Designing a minibinder against the mitochondrial phosphatase GEP4

A helical proline, with leucines close on either side, gave this site on the phosphatidylglycerophosphatase GEP4 its most distinctive feature: a rigid ring set in a largely nonpolar surface. Facing it was a minibinder of 69 residues. All structures and outcomes here were computed rather than measured, so experiments might tell a different story.

Target sequence: MSSFNLSATLHVFHLLTQPQNLIPALRIPTFADLPIPLSQALTTASGIRPDIRALVLDKDNCFAEPDSSVVYPAYKDHFKRLKEAYPGDKILIVSNTAGTRSMDPEFRLADALERETGLRVLRHSAKKPDPECINEIMDFFLKSPSAGVDKASQVAVVGDRILTDIAMANRMGAWGVWIEKGVVPMNTLPIRLEQAWLRKVENSGYKGVRPL

Starting binder: SKKFDFPGFIASDDLDDPDDRAMAKATKRAVKTVQKLRGGDDSNTFTDAQVALIYKLAFVEYMNWYANQ

Modelled complex:
């Protein structure tokens, strides 16, 4: 029996009333195709280059296999270049599996991921795309001097899931970067249906929202 | 009205994955709900509005399940 979750219900309702929030600002085939610096691949609503200062990285089928805490070997060089371009606390890993209280109750996966990547992993109870997760992400960046973030439009979210990563980015006023091909091809029903939903929204003429 | 392939989608046997089981269950329930709302016609032919409602109901249930994992 599914439990009622107000946040999840409101999230879907929001997407139904504002379906443009399914649309990524940028779509790339794999993590290795992520532009560095990212700002050069994007344009604000006012027609200029955005000032993207920090990244949120998904783990599973973004830069690593779902069961792994290490960077996928083919992406190691690109991952290194990304870290050089976004040093300090400018990259935060946010995973609904590693670092969540429900899926990682002792945070051992988050700890391993931090050791293997050299990056911070968010510890959180509310999963993406819950507004509380958005609040925790922004709180991390706003409280870190080395992140240099003043507002959500300076943040890009990179991930493979439309209903979580991309929808969250749009909801928070950040830039959604969608990785179309995972490290491991996973065509589960939710993934197929969310991509079908996105395609229907785009075919209906909706345009993605770009932060100012 | 146009045919929507929810039964063929559910009949795909990837149900060992918990996400697949949750989504298939949510989708099956959504289809049944829409069939009841339209007067109990249990055909798998739906209007565009009915297909949209099926997606809405299925994703609400799936995202509730996902949030609680």

The proline was the target's P190, and its neighbours were L189 and L193. The binder's first two helices met this patch, while its third ran from there past the target's V12 and L16 to a group of polar loops. Each mutant was made from, and compared with, the best design so far, called the parent.

Introducing D20K gave a large decline in predicted binding. In the binder's second helix, D20 had rested against the target's T188 and L189 and hydrogen-bonded to the L189 backbone. Lysine cannot accept such a bond, which may explain why the mutant could not be placed reliably.

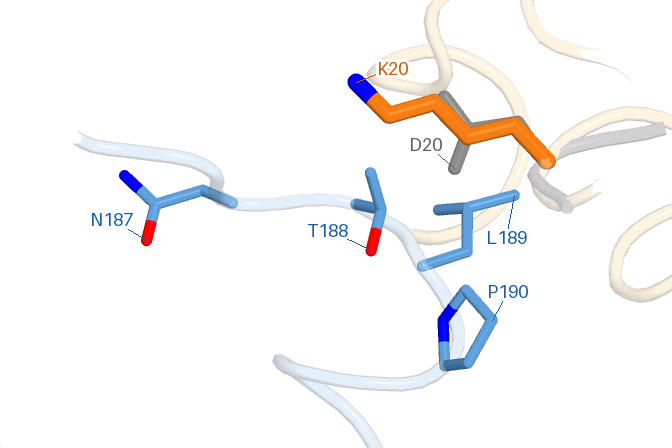
D20K overlaid on the parent's pose, with the old side chain gray, the new one orange and target residues N187 to P190 blue. Only one of the repeated predictions is pictured each time, with dashes for its possible hydrogen bonds; the description keeps to bonds found in a majority of the models.

Once M23I was introduced, the design became a far weaker binder in the model. M23, also in the second helix, had touched the target's L189, P190 and L193. The mutant's position was uncertain, perhaps because isoleucine branches near the backbone and cannot follow methionine's path.

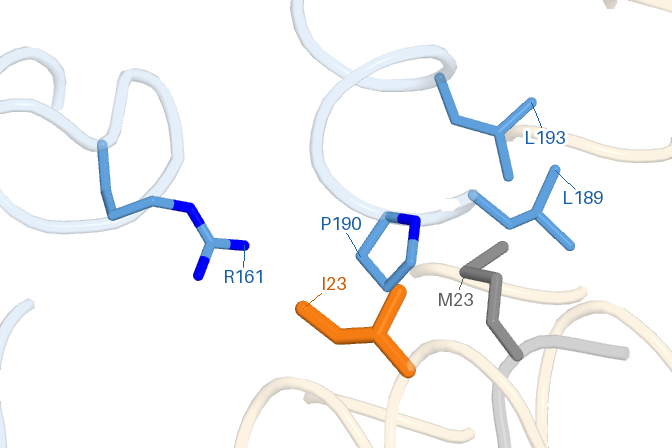
M23I beside target residues L189, P190 and L193.

D20Y, placed in the parent, seemed unfavorable to predicted binding, though less severely than lysine. No dependable binding arrangement emerged, and the ring was presumably a poor stand-in for a carboxylate at the target's L189 backbone.

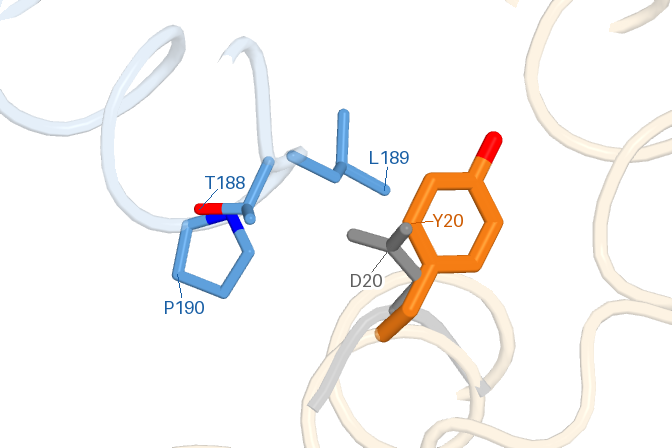
D20Y with target residues T188, L189 and P190.

Per the model, D20W lowered affinity sharply. The complex was again poorly defined. Tryptophan offered plenty of surface for the target's T188 and L189, but its side chain had no acceptor to replace aspartate's.

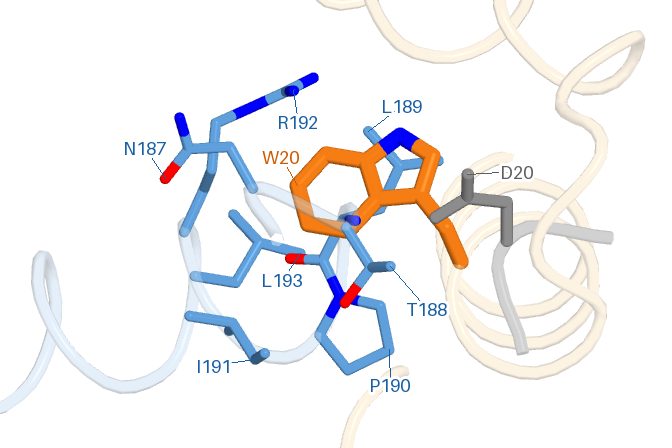
D20W laid onto the parent's pose, near target residues N187 to L193.

Adding D20L was expected to make binding much weaker. Leucine is close to aspartate in shape, yet it too left the binder without a convincing placement. This suggested that the polar contact with the target's L189 backbone mattered more than filling the space.

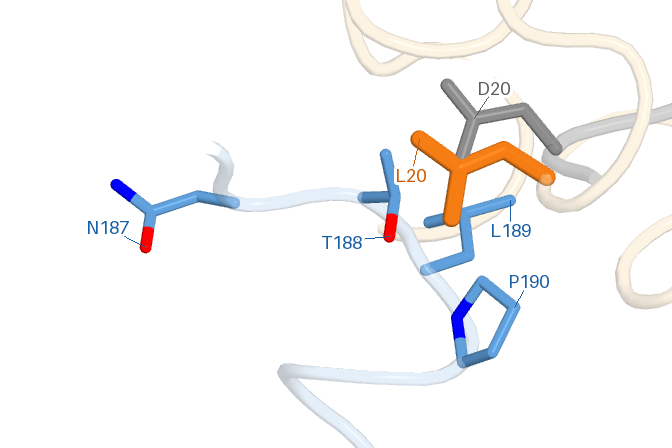
D20L superimposed on the parent's pose, with target residues N187 to P190.

Computed affinity following Y62I turned out far lower. Y62, in the binder's third helix, had lain against the target's P190, whereas the mutant had no trustworthy fit. Aromatic rings pair well with proline, and a short, branched side chain probably could not reproduce that contact.

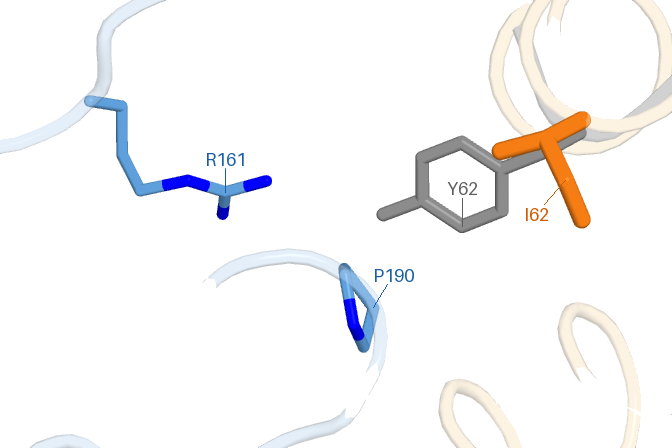
Y62I near target residues R161 and P190.

Introducing Y62L brought a steep decline in modelled binding. Leucine suits a helix better than isoleucine, but the binder still could not be positioned with confidence. Nonpolar character alone was apparently insufficient opposite the target's P190.

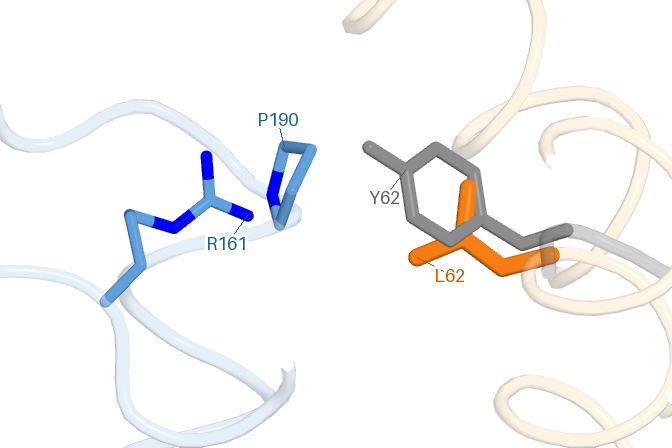
Y62L with the target's R161 and P190.

With Y62N in place, the design became a much weaker predicted binder. The small amide also left the docking unresolved. All three replacements had removed the ring that met the target's P190, making its loss the likeliest cause, although none separated the ring's role from the hydroxyl's.

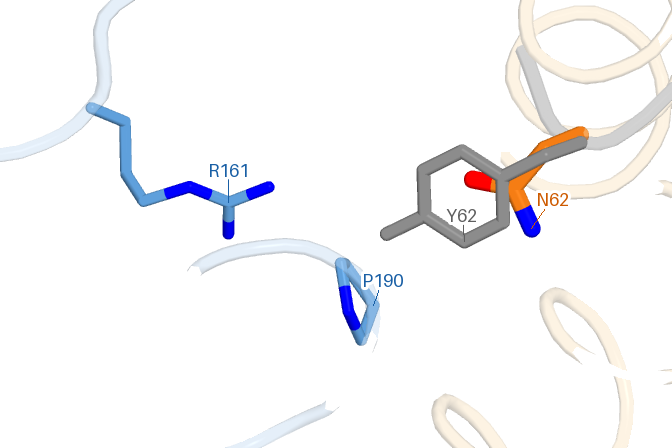
Y62N alongside target residues R161 and P190.

K56F appeared favorable to computed binding. In the third helix, lysine had touched only the target's L16, while phenylalanine reached V12 and F13 as well. Covering this nonpolar patch with an uncharged ring plausibly outweighed the loss of packing between the binder's Y66 and the target's N96. This mutant became the parent.

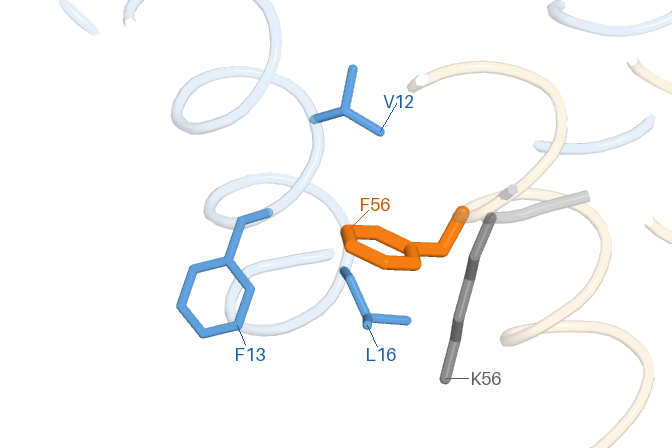
K56F facing target residues V12, F13 and L16.

According to the model, D20P greatly reduced the new parent's affinity. No reliable complex was obtained. Proline could not supply aspartate's hydrogen bond to the target's L189 backbone, and it may also have strained the binder's second helix.

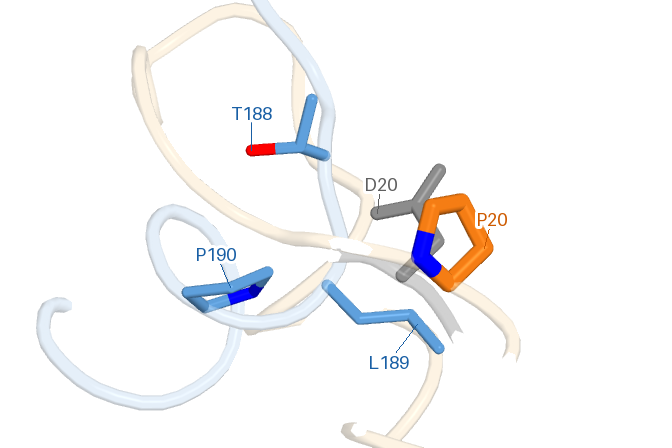
D20P overlaid on the parent's pose, beside target residues T188, L189 and P190.

Adding M23L was predicted to weaken binding greatly. Leucine kept methionine's contacts with the target's L189, P190 and L193, and the only loss was between the binder's F59 and the target's E194. The contacts hardly explained so large a drop, but together with M23I it hinted that a flexible, unbranched chain fitted best.

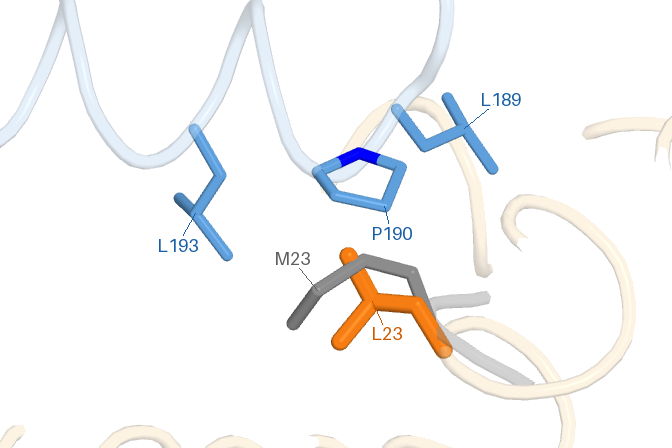
M23L among target residues L189, P190 and L193.

Predicted affinity after Y55F came out far higher. In the parent, this third-helix tyrosine lay against the target's W197; phenylalanine engaged L193 and A196 too. Elsewhere, the binder's F4 gained contact with the target's L193 and A196, and its F9 with the target's R192. Burying an unpaired hydroxyl is costly, so removing it may have let the ring settle more closely onto the nonpolar helix face. The substitution was carried forward with K56F.

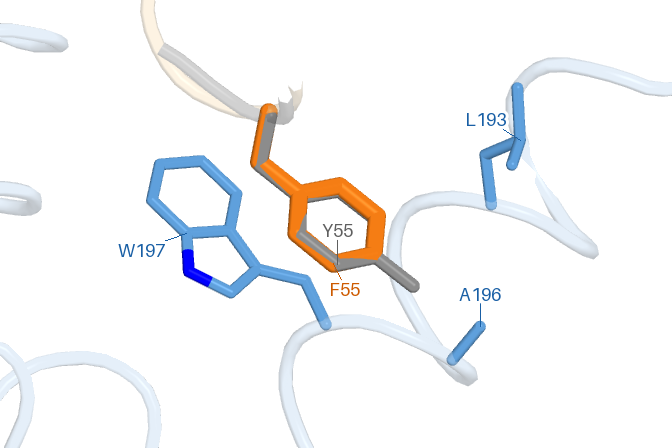
Y55F with target residues L193, A196 and W197.

Introducing D13A gave an improvement in predicted binding. In a binder loop, aspartate had touched the target's L189 and formed a salt bridge with R192; alanine kept only the L189 contact. The binder's S12 now hydrogen-bonded to R192 and its F55 reached the target's K200, while its F9 and I10 lost touch with the target's A196 and L189, respectively. Possibly alanine was a better neighbour for leucine, with serine partly compensating for the salt bridge. This substitution also joined the parent.

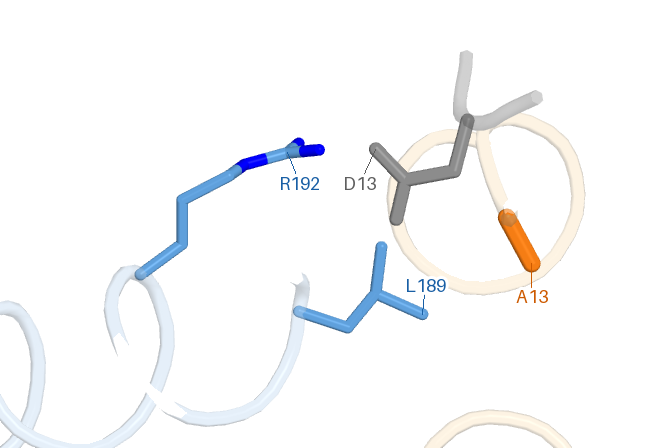
D13A next to target residues L189 and R192.

Once V60A was introduced, the modelled binder was neither clearly tighter nor weaker. Valine in the third helix had packed against the target's V12, which alanine only grazed. That contact seemed to contribute little, perhaps because the binder's F56, F59 and M63 also covered V12. The parent was kept.

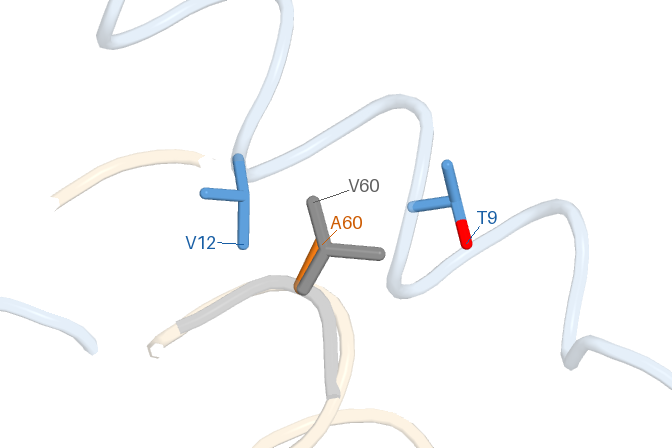
V60A opposite target residues T9 and V12.

D19H seemed inconsequential for predicted binding. Both aspartate and histidine touched the target's P190 from the second helix, suggesting that this contact did not depend on a negative charge. The substitution was not retained.

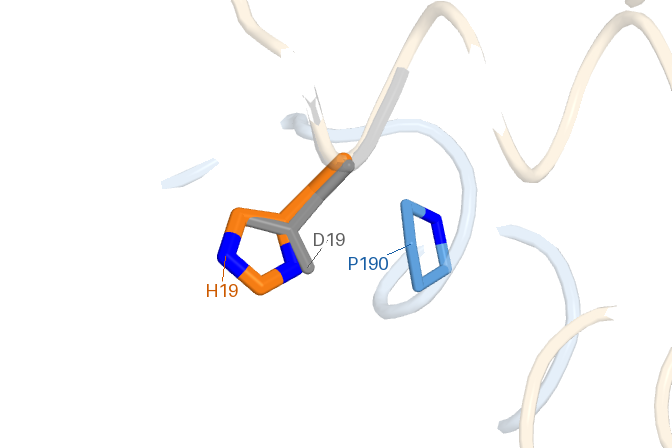
D19H beside the target's P190.

Per the model, D20E left affinity about the same. Glutamate preserved the packing against the target's T188 and L189 and the hydrogen bond to the L189 backbone, although the binder's D19 lost contact with the target's P190. As the only tolerated replacement here, it pointed to the carboxylate as the important feature. The parent kept D20.

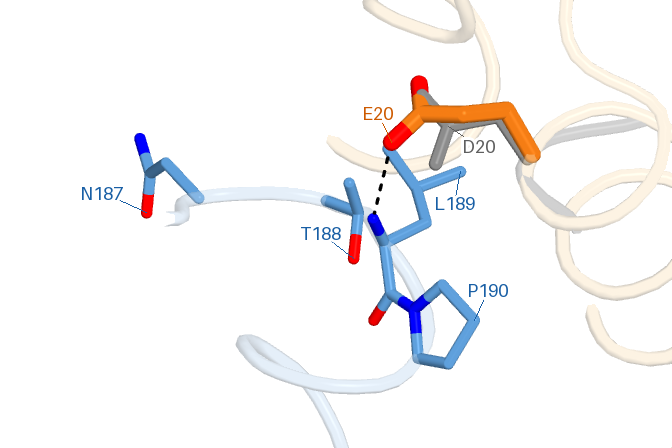
D20E with target residues N187 to P190.

Adding F55M was expected to make little difference to binding. Methionine still met the target's L193, W197 and K200, but not A196. The binder's D48 lost its salt bridge to the target's K200, and its Y66 stopped packing against the target's K127. A sizeable nonpolar side chain apparently sufficed without being aromatic, and the parent stayed unchanged.

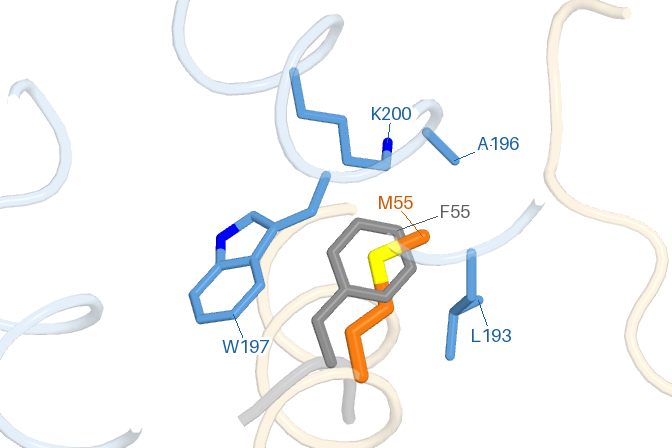
F55M among target residues L193, A196, W197 and K200.

The best design overall was D13A/Y55F/K56F, which had a confidently modelled interface and was predicted to bind far better than the start.

Final binder: SKKFDFPGFIASADLDDPDDRAMAKATKRAVKTVQKLRGGDDSNTFTDAQVALIFFLAFVEYMNWYANQ

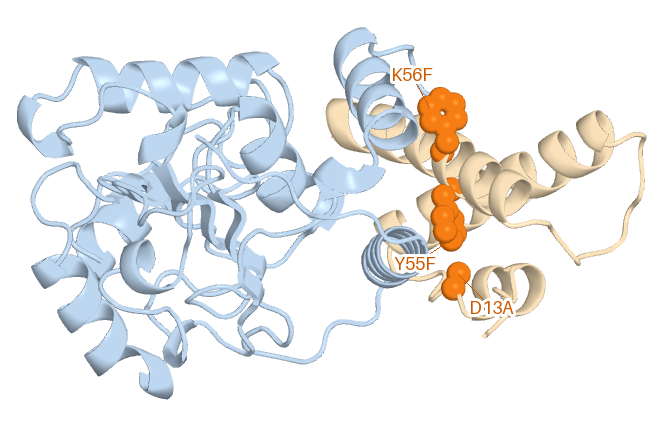
The final complex, with the target pale blue, the binder pale orange and the side chains of D13A/Y55F/K56F as orange spheres.

Taken together, the predictions favored a precise fit around the target's L189 and P190: aspartate or glutamate at binder position 20 for the backbone hydrogen bond, methionine at 23, and tyrosine at 62. Along the third helix they favored nonpolar coverage, with phenylalanine or methionine at 55 against the target's L193 and W197, and phenylalanine at 56 against its V12, F13 and L16. Alanine was preferred to aspartate at binder position 13, while 19 and 60 each tolerated the one substitution tried. The predictions argued against losing the carboxylate at 20, branching at 23, exchanging the ring at 62 for a smaller side chain, and presenting a hydroxyl at 55 or a lysine at 56 to the target's nonpolar helices.